# Side-chain chemistry at an antibody interface with a Piscirickettsiaceae toxin

The site on this Piscirickettsiaceae toxin posed a mixed chemical problem. Hydrophobic side chains on its helices and an adjoining strand lay beside glutamates and lysines, so a binder had to cover nonpolar surface while accommodating charges that are costly to bury. The structures were computed rather than measured, and every effect on binding described here is a prediction drawn from them.

Target sequence: MREIVLTKEAENDLEKIARYTIENFGLVQAEKYYFGLSNAFDTLAQYPDLGLNCTSLKPDLSRFVYQYHTIYFTSDLCCLKVYRVLSQKQDPLRQFSE

Starting antibody Fv: VH: EVQLLESGGGVVQPGGSLRLSCAASGFIFIFYTMNWVRQAPGRGLEWVSAISQANFAKYYADSVKGRFTISRDNSKNTLYLQMNSLRAEDTAVYYCAKKDPVEYSDDYYLSIAYWGQGTLVTVSS VL: DIVMTQSPLSLPVTPGEPASISCRSSQSLLDSDGVNYLDWYLQKPGQSPQLLIYLASNRASGVPDRFSGSGSGTDFTLKISRVEAEDVGVYYCMQDFEYPYTFGQGTRLEIK

Predicted complex (target, then binder):
Amino acid sequence: MREIVLTKEAENDLEKIARYTIENFGLVQAEKYYFGLSNAFDTLAQYPDLGLNCTSLKPDLSRFVYQYHTIYFTSDLCCLKVYRVLSQKQDPLRQFSE
Amino acid sequence: EVQLLESGGGVVQPGGSLRLSCAASGFIFIFYTMNWVRQAPGRGLEWVSAISQANFAKYYADSVKGRFTISRDNSKNTLYLQMNSLRAEDTAVYYCAKKDPVEYSDDYYLSIAYWGQGTLVTVSS
Amino acid sequence: DIVMTQSPLSLPVTPGEPASISCRSSQSLLDSDGVNYLDWYLQKPGQSPQLLIYLASNRASGVPDRFSGSGSGTDFTLKISRVEAEDVGVYYCMQDFEYPYTFGQGTRLEIK
């Protein structure tokens, strides 16, 4: 199974998701959402080909939609690297402008 | 109030194993990155390992990679460090530490802000 | 790994005088977001470390304004404008720019 690695930006994205979901939907829903998102990461670590190609943003980049967020990642034999976890309202072009 | 209480330290022989625990309270545990940082007697601080929010990712210092395993039980608000193949240089006080949001320029960043009191691990023959 | 180097390692100070501690990194800690990922910690005798300054220049909650941080890129400074007896301890810089996180060696501040 591939190890999962987060960028600093992805780690911050996850914190903001937790804050937003608690504030707008309460603790129980926020915990459920976080568990579901965590399971999505585990699934992608096993089956990265479930992602859709978005190399227009970055070489070898893939994306996977989980409910209201899109997980942007690359993978190789050892690792799944998660670059961003962006809401459907965020523009990926601005987030990946390097 | 944030509280972090480490336990499971003790004396073990080289090559032995030990599991550290950190009981967390005063915050919603699943939402925060947790860390282990150690300090050998009379020495400086060394970051050892981190586990991201929920269980998304795990990270290790090179000195412990392959020997130590970080984990968390989010239903019990508990952080763990499984230490295998222990060496004399692993002798240290092990601190549990919590990342917390800090505000800068109208945005939030993450810094290690809360520390437990530590638990002593002694590896001696 | 990013190597963090502190100077001096021992700093005896007369109460009421200023103190200054330098921290240098082997790589720039300034990220594309314009932020320096450098934190300062104080470990008082017999205590756990406590966050003092975050992101190079921002005081953590409850930290007196006599503490200030500055610097960018590879060179950072912690200053205490007027040292008080309660400031005794070991000061560490730490980078959280990338894993693995790394600390400086520590600067032991003592009252002389």

Binder residues are marked HC (heavy chain) or LC (light chain), and unmarked residues belong to the target. Numbering is sequential along each chain and follows no antibody scheme. Each variant was built from and compared with the working design, the best one up to that point.

In the starting model, HC F31 and HC F56 lay against the helices, and HC A57 and HC Y59 met the strand. Salt bridges joined HC K99 to E11, HC D107 to K16 and LC D31 to K8.

## The helical face and the rim at N12

As a result of changing F to L at HC position 31 and Y to Q at LC position 101, much of the predicted affinity was lost. HC F31 had nestled among A18, I22, L27, A30, E31 and Y34, whereas LC Y101 only grazed E11. The variant could not be placed reliably on the target. Loss of the well-packed phenyl ring seemed the likelier cause, although the substitutions were not separated.

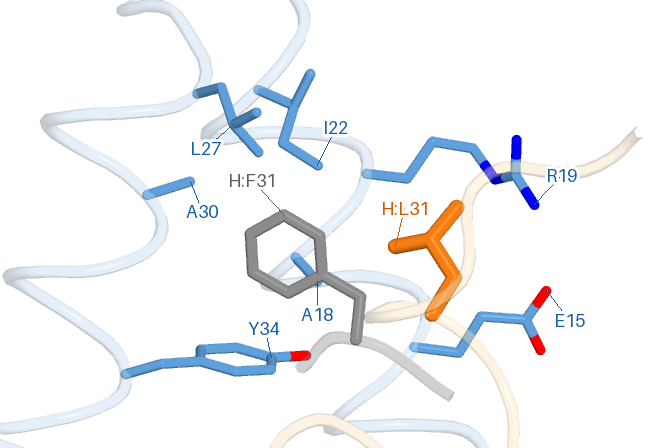
F to L at HC position 31, with the old side chain in gray, the new one in orange and target residues including A18, I22, L27 and Y34 in blue. Throughout, dashed lines are the polar contacts of just the one model drawn; the text goes by what most predictions agree on, which may be fewer bonds.

Next to the working design, the variant with Y to F at HC position 109 was predicted to bind about equally well. Both rings made only marginal contact with N12, which suggested that the hydroxyl contributed little. The starting sequence remained the working design.

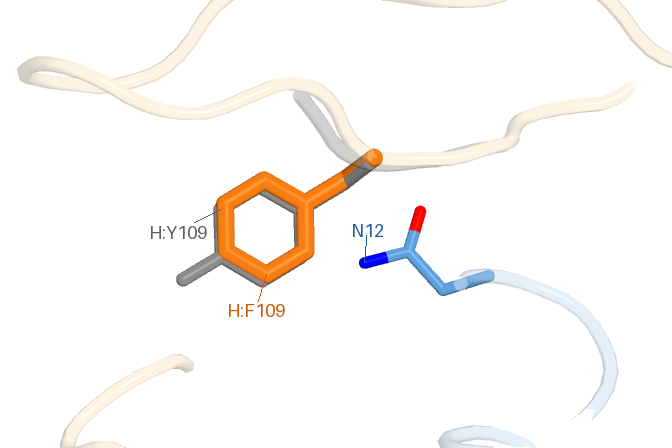
Y to F at HC position 109, beside target N12.

## The strand and the region around E11

The variant with A to F at HC position 57 was modelled as a far weaker binder than the working design. The alanine methyl, in CDR-H2, had fitted against I4 and L6 of the strand, and with phenylalanine no dependable binding arrangement emerged. The space was probably too tight for an aromatic ring.

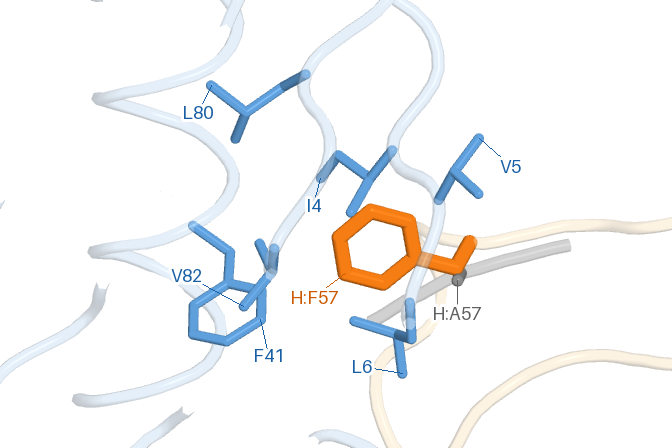
A to F at HC position 57, overlaid on the earlier design's pose near target I4, V5, L6 and F41.

For T to D at HC position 33, the prediction was much worse binding. The threonine, in CDR-H1, had formed a hydrogen bond to E11, and the aspartate variant had no well-defined position on the target. A carboxylate here would presumably both remove the donor and repel the glutamate.

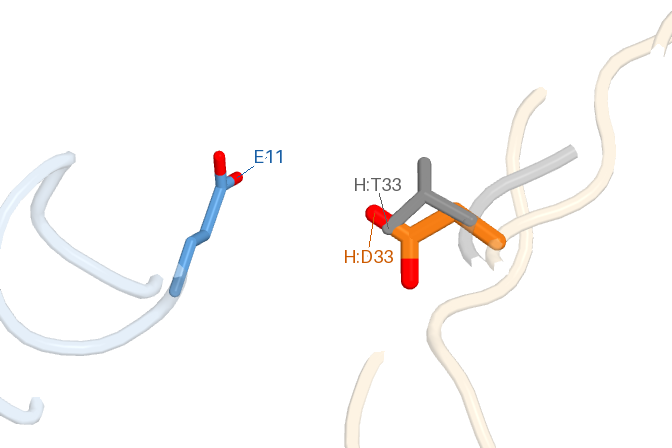
T to D at HC position 33, beside target E11.

## The heavy-chain loops along the helices

Relative to the working design, I to W at HC position 30 together with F to I at HC position 56 made the Fv a poorer predicted binder. HC I30 had rested on F35, while tryptophan also reached L27, A30, E31 and Y34 and hydrogen-bonded to E31. HC I56 kept the phenylalanine's contacts with L14, Y34, S38 and F41 but exchanged L37 for L6.

Neighbouring contacts shifted too. HC F31 left A30 and Y34 for E15 and R19, HC Q53 gained a hydrogen bond to Y34, and HC T33 lost its bond to E11. Disturbed packing may have outweighed the wider reach of the tryptophan, though neither substitution could be blamed alone.

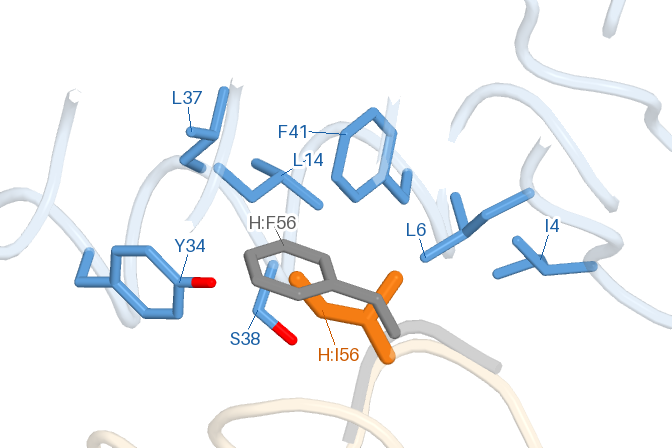
F to I at HC position 56, among target L6, L14, Y34, L37, S38 and F41.

Given Y to F at HC position 32 and A to K at HC position 113, the variant was expected to fall short of the working design in binding. Neither original residue had a persistent target contact. HC F32 merely brushed E15 and HC K113 remained unengaged, so the contacts did not explain the decline.

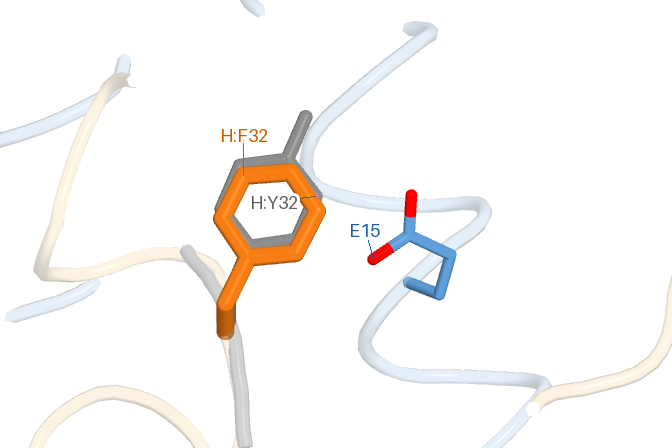
Y to F at HC position 32, near target E15.

## CDR-H3 and CDR-L3 near E11 and N12

As a result of changing Y to F at HC position 109 and Y to R at LC position 99, predicted affinity was gained. HC F109 still only skimmed N12. LC Y99 had scarcely reached E11, but arginine formed a salt bridge with it and a hydrogen bond to the L6 backbone.

Because the heavy-chain substitution had been neutral alone, the gain most likely came from the arginine, whose long, cationic side chain can serve a carboxylate and a backbone carbonyl at once. Both substitutions entered the working design.

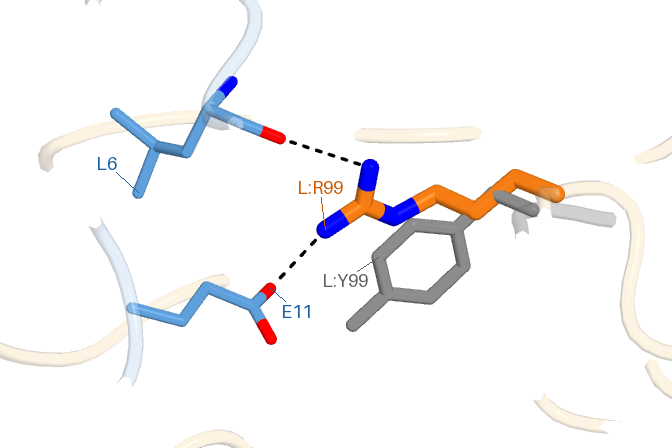
Y to R at LC position 99, with target L6 and E11.

## The helical surface around Y34

Next to the working design, the variant with A to Q at HC position 54 was computed to bind better. Alanine had packed against Y34, and the longer glutamine extended that contact to S38, one helical turn away. The added coverage plausibly accounted for the gain, and the substitution was carried forward.

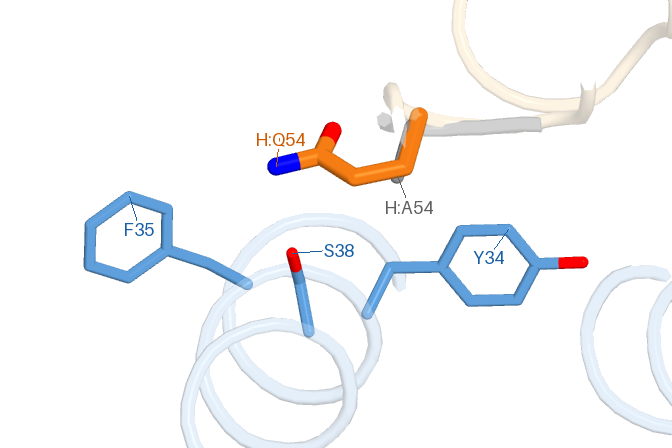
A to Q at HC position 54, with target Y34, F35 and S38.

The variant with F to H at HC position 31 and Y to D at LC position 101 was a far weaker predicted binder than the working design. Histidine retained A18, I22 and Y34 but lost L27, A30 and E31, and LC D101 gave up the tyrosine's faint contact with E11. HC I30 gained packing against E31, while HC Q54 lost S38. A smaller, polar ring probably suited this largely nonpolar patch poorly, although an added negative charge near E11 may also have contributed.

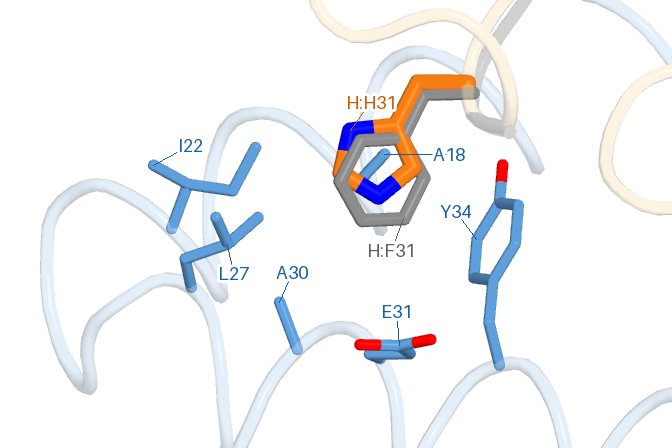
F to H at HC position 31, among target A18, I22, L27, A30, E31 and Y34.

For I to Y at HC position 30, the expected result was worse binding. Isoleucine had lightly touched E31 and Y34 in the working design, and tyrosine packed more fully against E31. However, HC F31 lost its own contact with E31 and HC Q54 lost S38. In this setting the larger residue appeared to gain contact at its neighbours' expense.

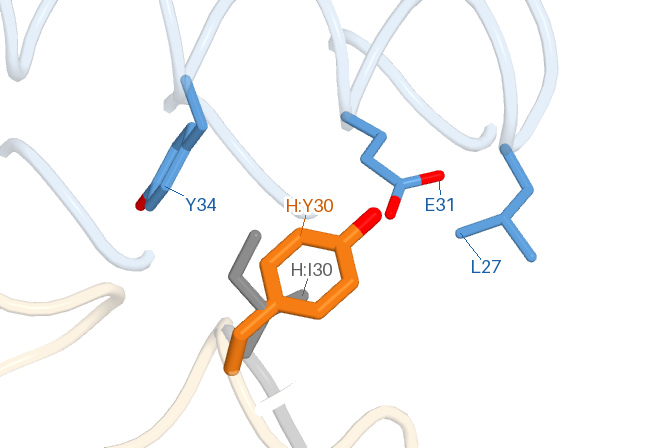
I to Y at HC position 30, with target L27, E31 and Y34.

## Across the helices and strand

Relative to the working design, the combination of F to W at HC position 31, F to Y at HC position 56, Y to L at HC position 59 and R to L at LC position 99 made a far poorer binder in the prediction. No reliable complex was obtained. Both phenylalanines had been closely surrounded by helical residues, and HC Y59 and LC R99 had each hydrogen-bonded to the L6 backbone. Larger rings may have crowded the helices, and leucine side chains cannot form hydrogen bonds, but the individual costs were unresolved.

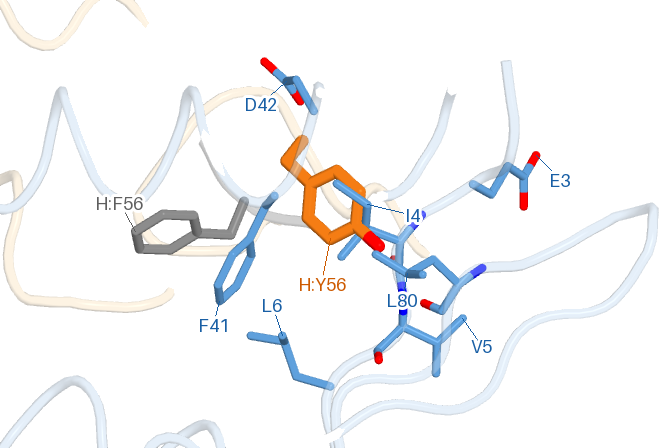
F to Y at HC position 56, overlaid on the earlier design's pose near target I4, V5, L6 and F41.

Given I to L at HC position 28, I to Y at HC position 30, T to V at HC position 33 and Q to A at HC position 54, the variant was expected to surpass the working design in binding. HC L28 kept the contact with L27, and HC Y30 settled against both E31 and Y34. HC V33 replaced the hydrogen bond to E11 with packing, while the restored HC A54 left S38 and only grazed Y34. Contact with L6 passed from HC A57 to HC F56.

HC Y30 had been unfavourable alone, so either its effect depended on its surroundings or the other changes outweighed it. The smaller HC A54 might have left it more room beside Y34. All four substitutions were carried forward.

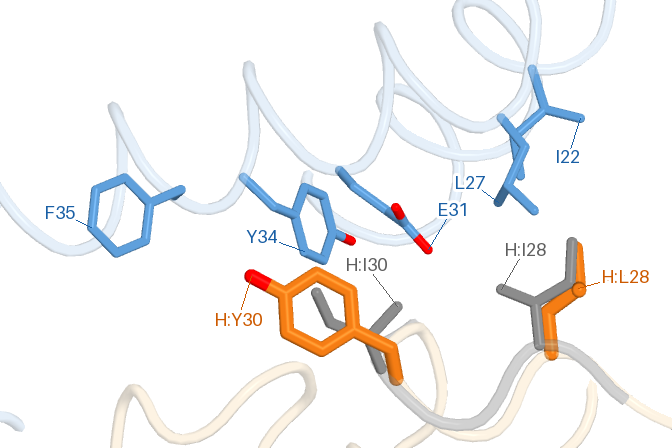
I to Y at HC position 30 and I to L at HC position 28, with target I22, L27, E31, Y34 and F35.

The variant with L to F at HC position 28, Q to W at HC position 53, F to V at HC position 56 and A to Y at HC position 57 was modelled as a far weaker binder than the working design. Its placement was too uncertain to assign new contacts. HC L28 had rested on L27, HC Q53 had bonded to the E11 backbone, and HC F56 had filled the space among L6, L14, Y34, L37, S38 and F41. Valine probably underfilled that space, while HC Y57 again put a ring where alanine had fitted against I4.

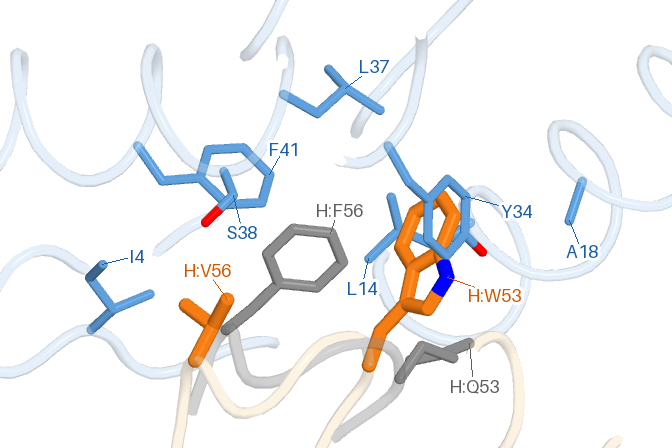
Q to W at HC position 53 and F to V at HC position 56, overlaid on the earlier design's pose near target L14, Y34, L37 and F41.

## The polar stretch from K8 to E15

For Y to M at HC position 59, L to K at HC position 110, Y to E at LC position 37 and R to I at LC position 99, the prediction was much worse binding. No convincing bound arrangement was found. The original residues had supplied hydrogen bonds to the L6 backbone, a salt bridge to E11, and packing against V5, K8, E11, N12 and E15. The new lysine and glutamate nominally complemented nearby target charges, but apparently could not make up for what was removed.

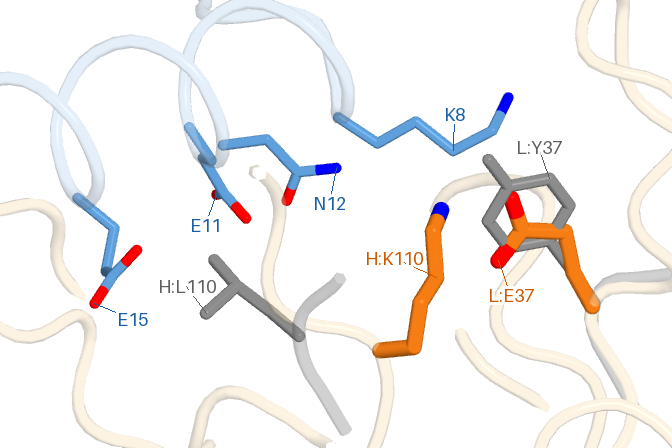
L to K at HC position 110 and Y to E at LC position 37, overlaid on the earlier design's pose near target K8, E11, N12 and E15.

Relative to the working design, F to Y at LC position 97 gave a roughly equivalent predicted binder. Both residues hydrogen-bonded to K8 through their own backbone, an interaction unlikely to depend on a ring hydroxyl. The substitution was not retained.

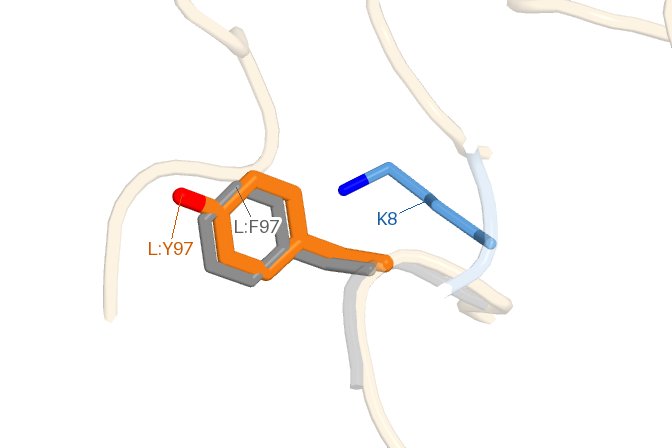
F to Y at LC position 97, beside target K8.

Given F to L at HC position 109, the variant was expected to roughly equal the working design in binding. Leucine, like both aromatic residues before it, only brushed N12, consistent with a tolerant position at the rim. Phenylalanine stayed in the working design.

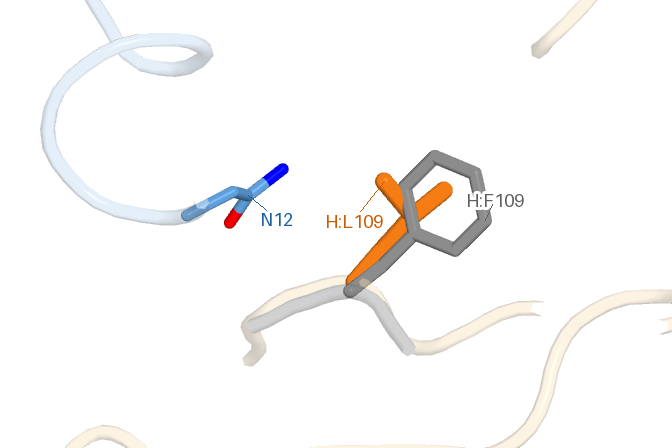
F to L at HC position 109, beside target N12.

As a result of changing Y to F at HC position 30, Q to E at HC position 53, P to Y at HC position 101 and L to P at HC position 110, predicted affinity fell sharply. HC F30 preserved the packing against E31 and Y34, and HC Y101 that against E15. HC E53 still touched Y34, but lost the hydrogen bond to the E11 backbone and brought a negative charge close to E15. HC P110 lost the leucine's contacts with E11, N12 and E15.

HC D107 and the HC Y108 backbone gained hydrogen bonds to N12, while HC V33, HC F56 and LC S32 lost packing against E11, L6 and E98, respectively. Charge repulsion and the missing leucine were the most plausible causes, though neither was tested alone.

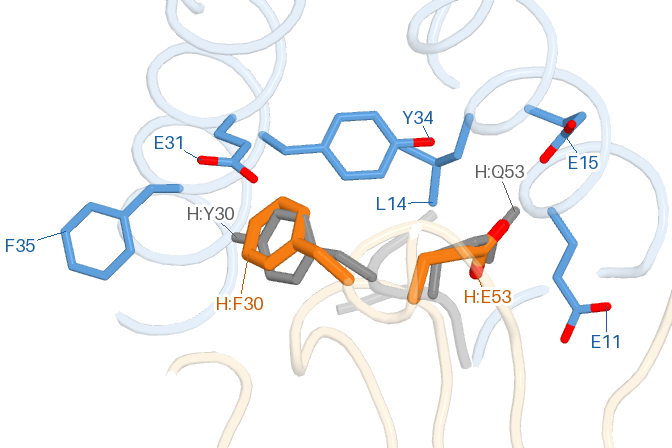
Q to E at HC position 53 and Y to F at HC position 30, with target E11, E15, E31 and Y34.

## The perimeter of the site

Next to the working design, the variant with L to V at HC position 28, A to V at HC position 57, F to N at HC position 109 and D to S at LC position 31 was predicted to bind far worse. The shorter HC V28 scarcely reached L27, and LC S31 gave up the salt bridge to K8, although it also removed a like charge near E9. HC V57 added L6 to its contact with I4, and HC N109 hydrogen-bonded to N12.

Elsewhere, HC F56 lost L6 and HC V33 lost E11. K8 gained a hydrogen bond to the HC L110 backbone but now lay near the positive HC K99. The new hydrogen bonds apparently did not offset the lost charge pairing and packing.

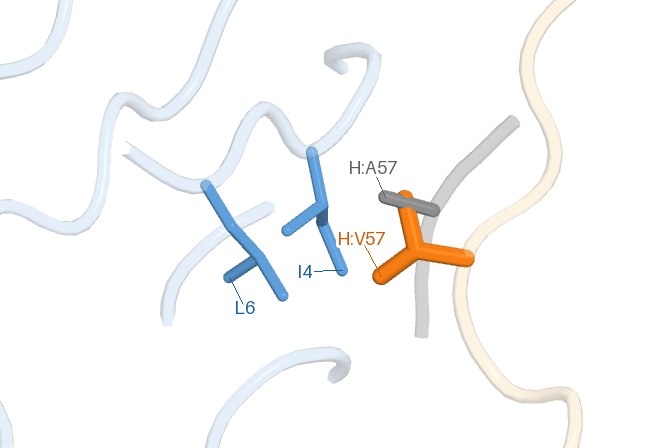
A to V at HC position 57, with target I4 and L6.

## The whole interface

The best design carried I to L at HC position 28, I to Y at HC position 30, T to V at HC position 33, Y to F at HC position 109 and Y to R at LC position 99. It was predicted to bind far better than the starting Fv, and its interface was modelled with confidence.

Best design: VH: EVQLLESGGGVVQPGGSLRLSCAASGFLFYFYVMNWVRQAPGRGLEWVSAISQANFAKYYADSVKGRFTISRDNSKNTLYLQMNSLRAEDTAVYYCAKKDPVEYSDDYFLSIAYWGQGTLVTVSS VL: DIVMTQSPLSLPVTPGEPASISCRSSQSLLDSDGVNYLDWYLQKPGQSPQLLIYLASNRASGVPDRFSGSGSGTDFTLKISRVEAEDVGVYYCMQDFERPYTFGQGTRLEIK

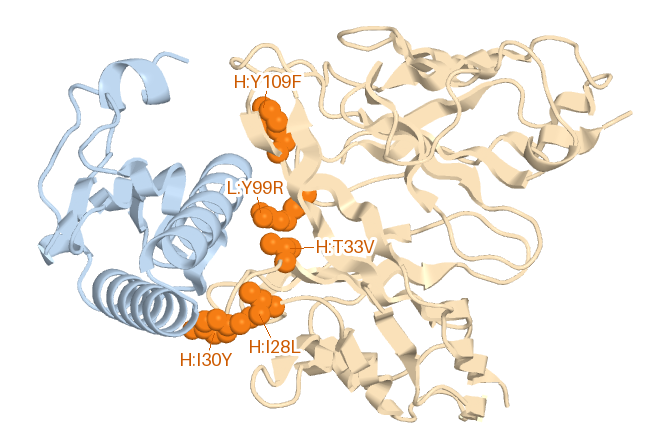
The whole final complex, with the target in pale blue, the binder in pale orange and the side chains that differ from the start as orange spheres.

On the nonpolar side of the site, the predictions favoured keeping phenylalanine at HC positions 31 and 56. Every variant that replaced either fared worse, although always with other substitutions present. Along the strand they favoured a small residue at HC position 57 and a hydrogen-bonding tyrosine at HC position 59.

On the polar side, they favoured positive partners for E11 in HC K99 and LC R99, a neutral donor at HC position 53, a small uncharged residue at HC position 33 and leucine packing at HC position 110. The best design also kept acidic partners for the target's lysines, LC D31 for K8 and HC D107 for K16.

HC position 109 and LC position 97 tolerated conservative changes, whereas tyrosine at HC position 30 was favoured only together with nearby substitutions. The predictions argued against aromatic rings at HC position 57, carboxylates facing E11 or E15, and new contacts made at the cost of the packing around the two phenylalanines.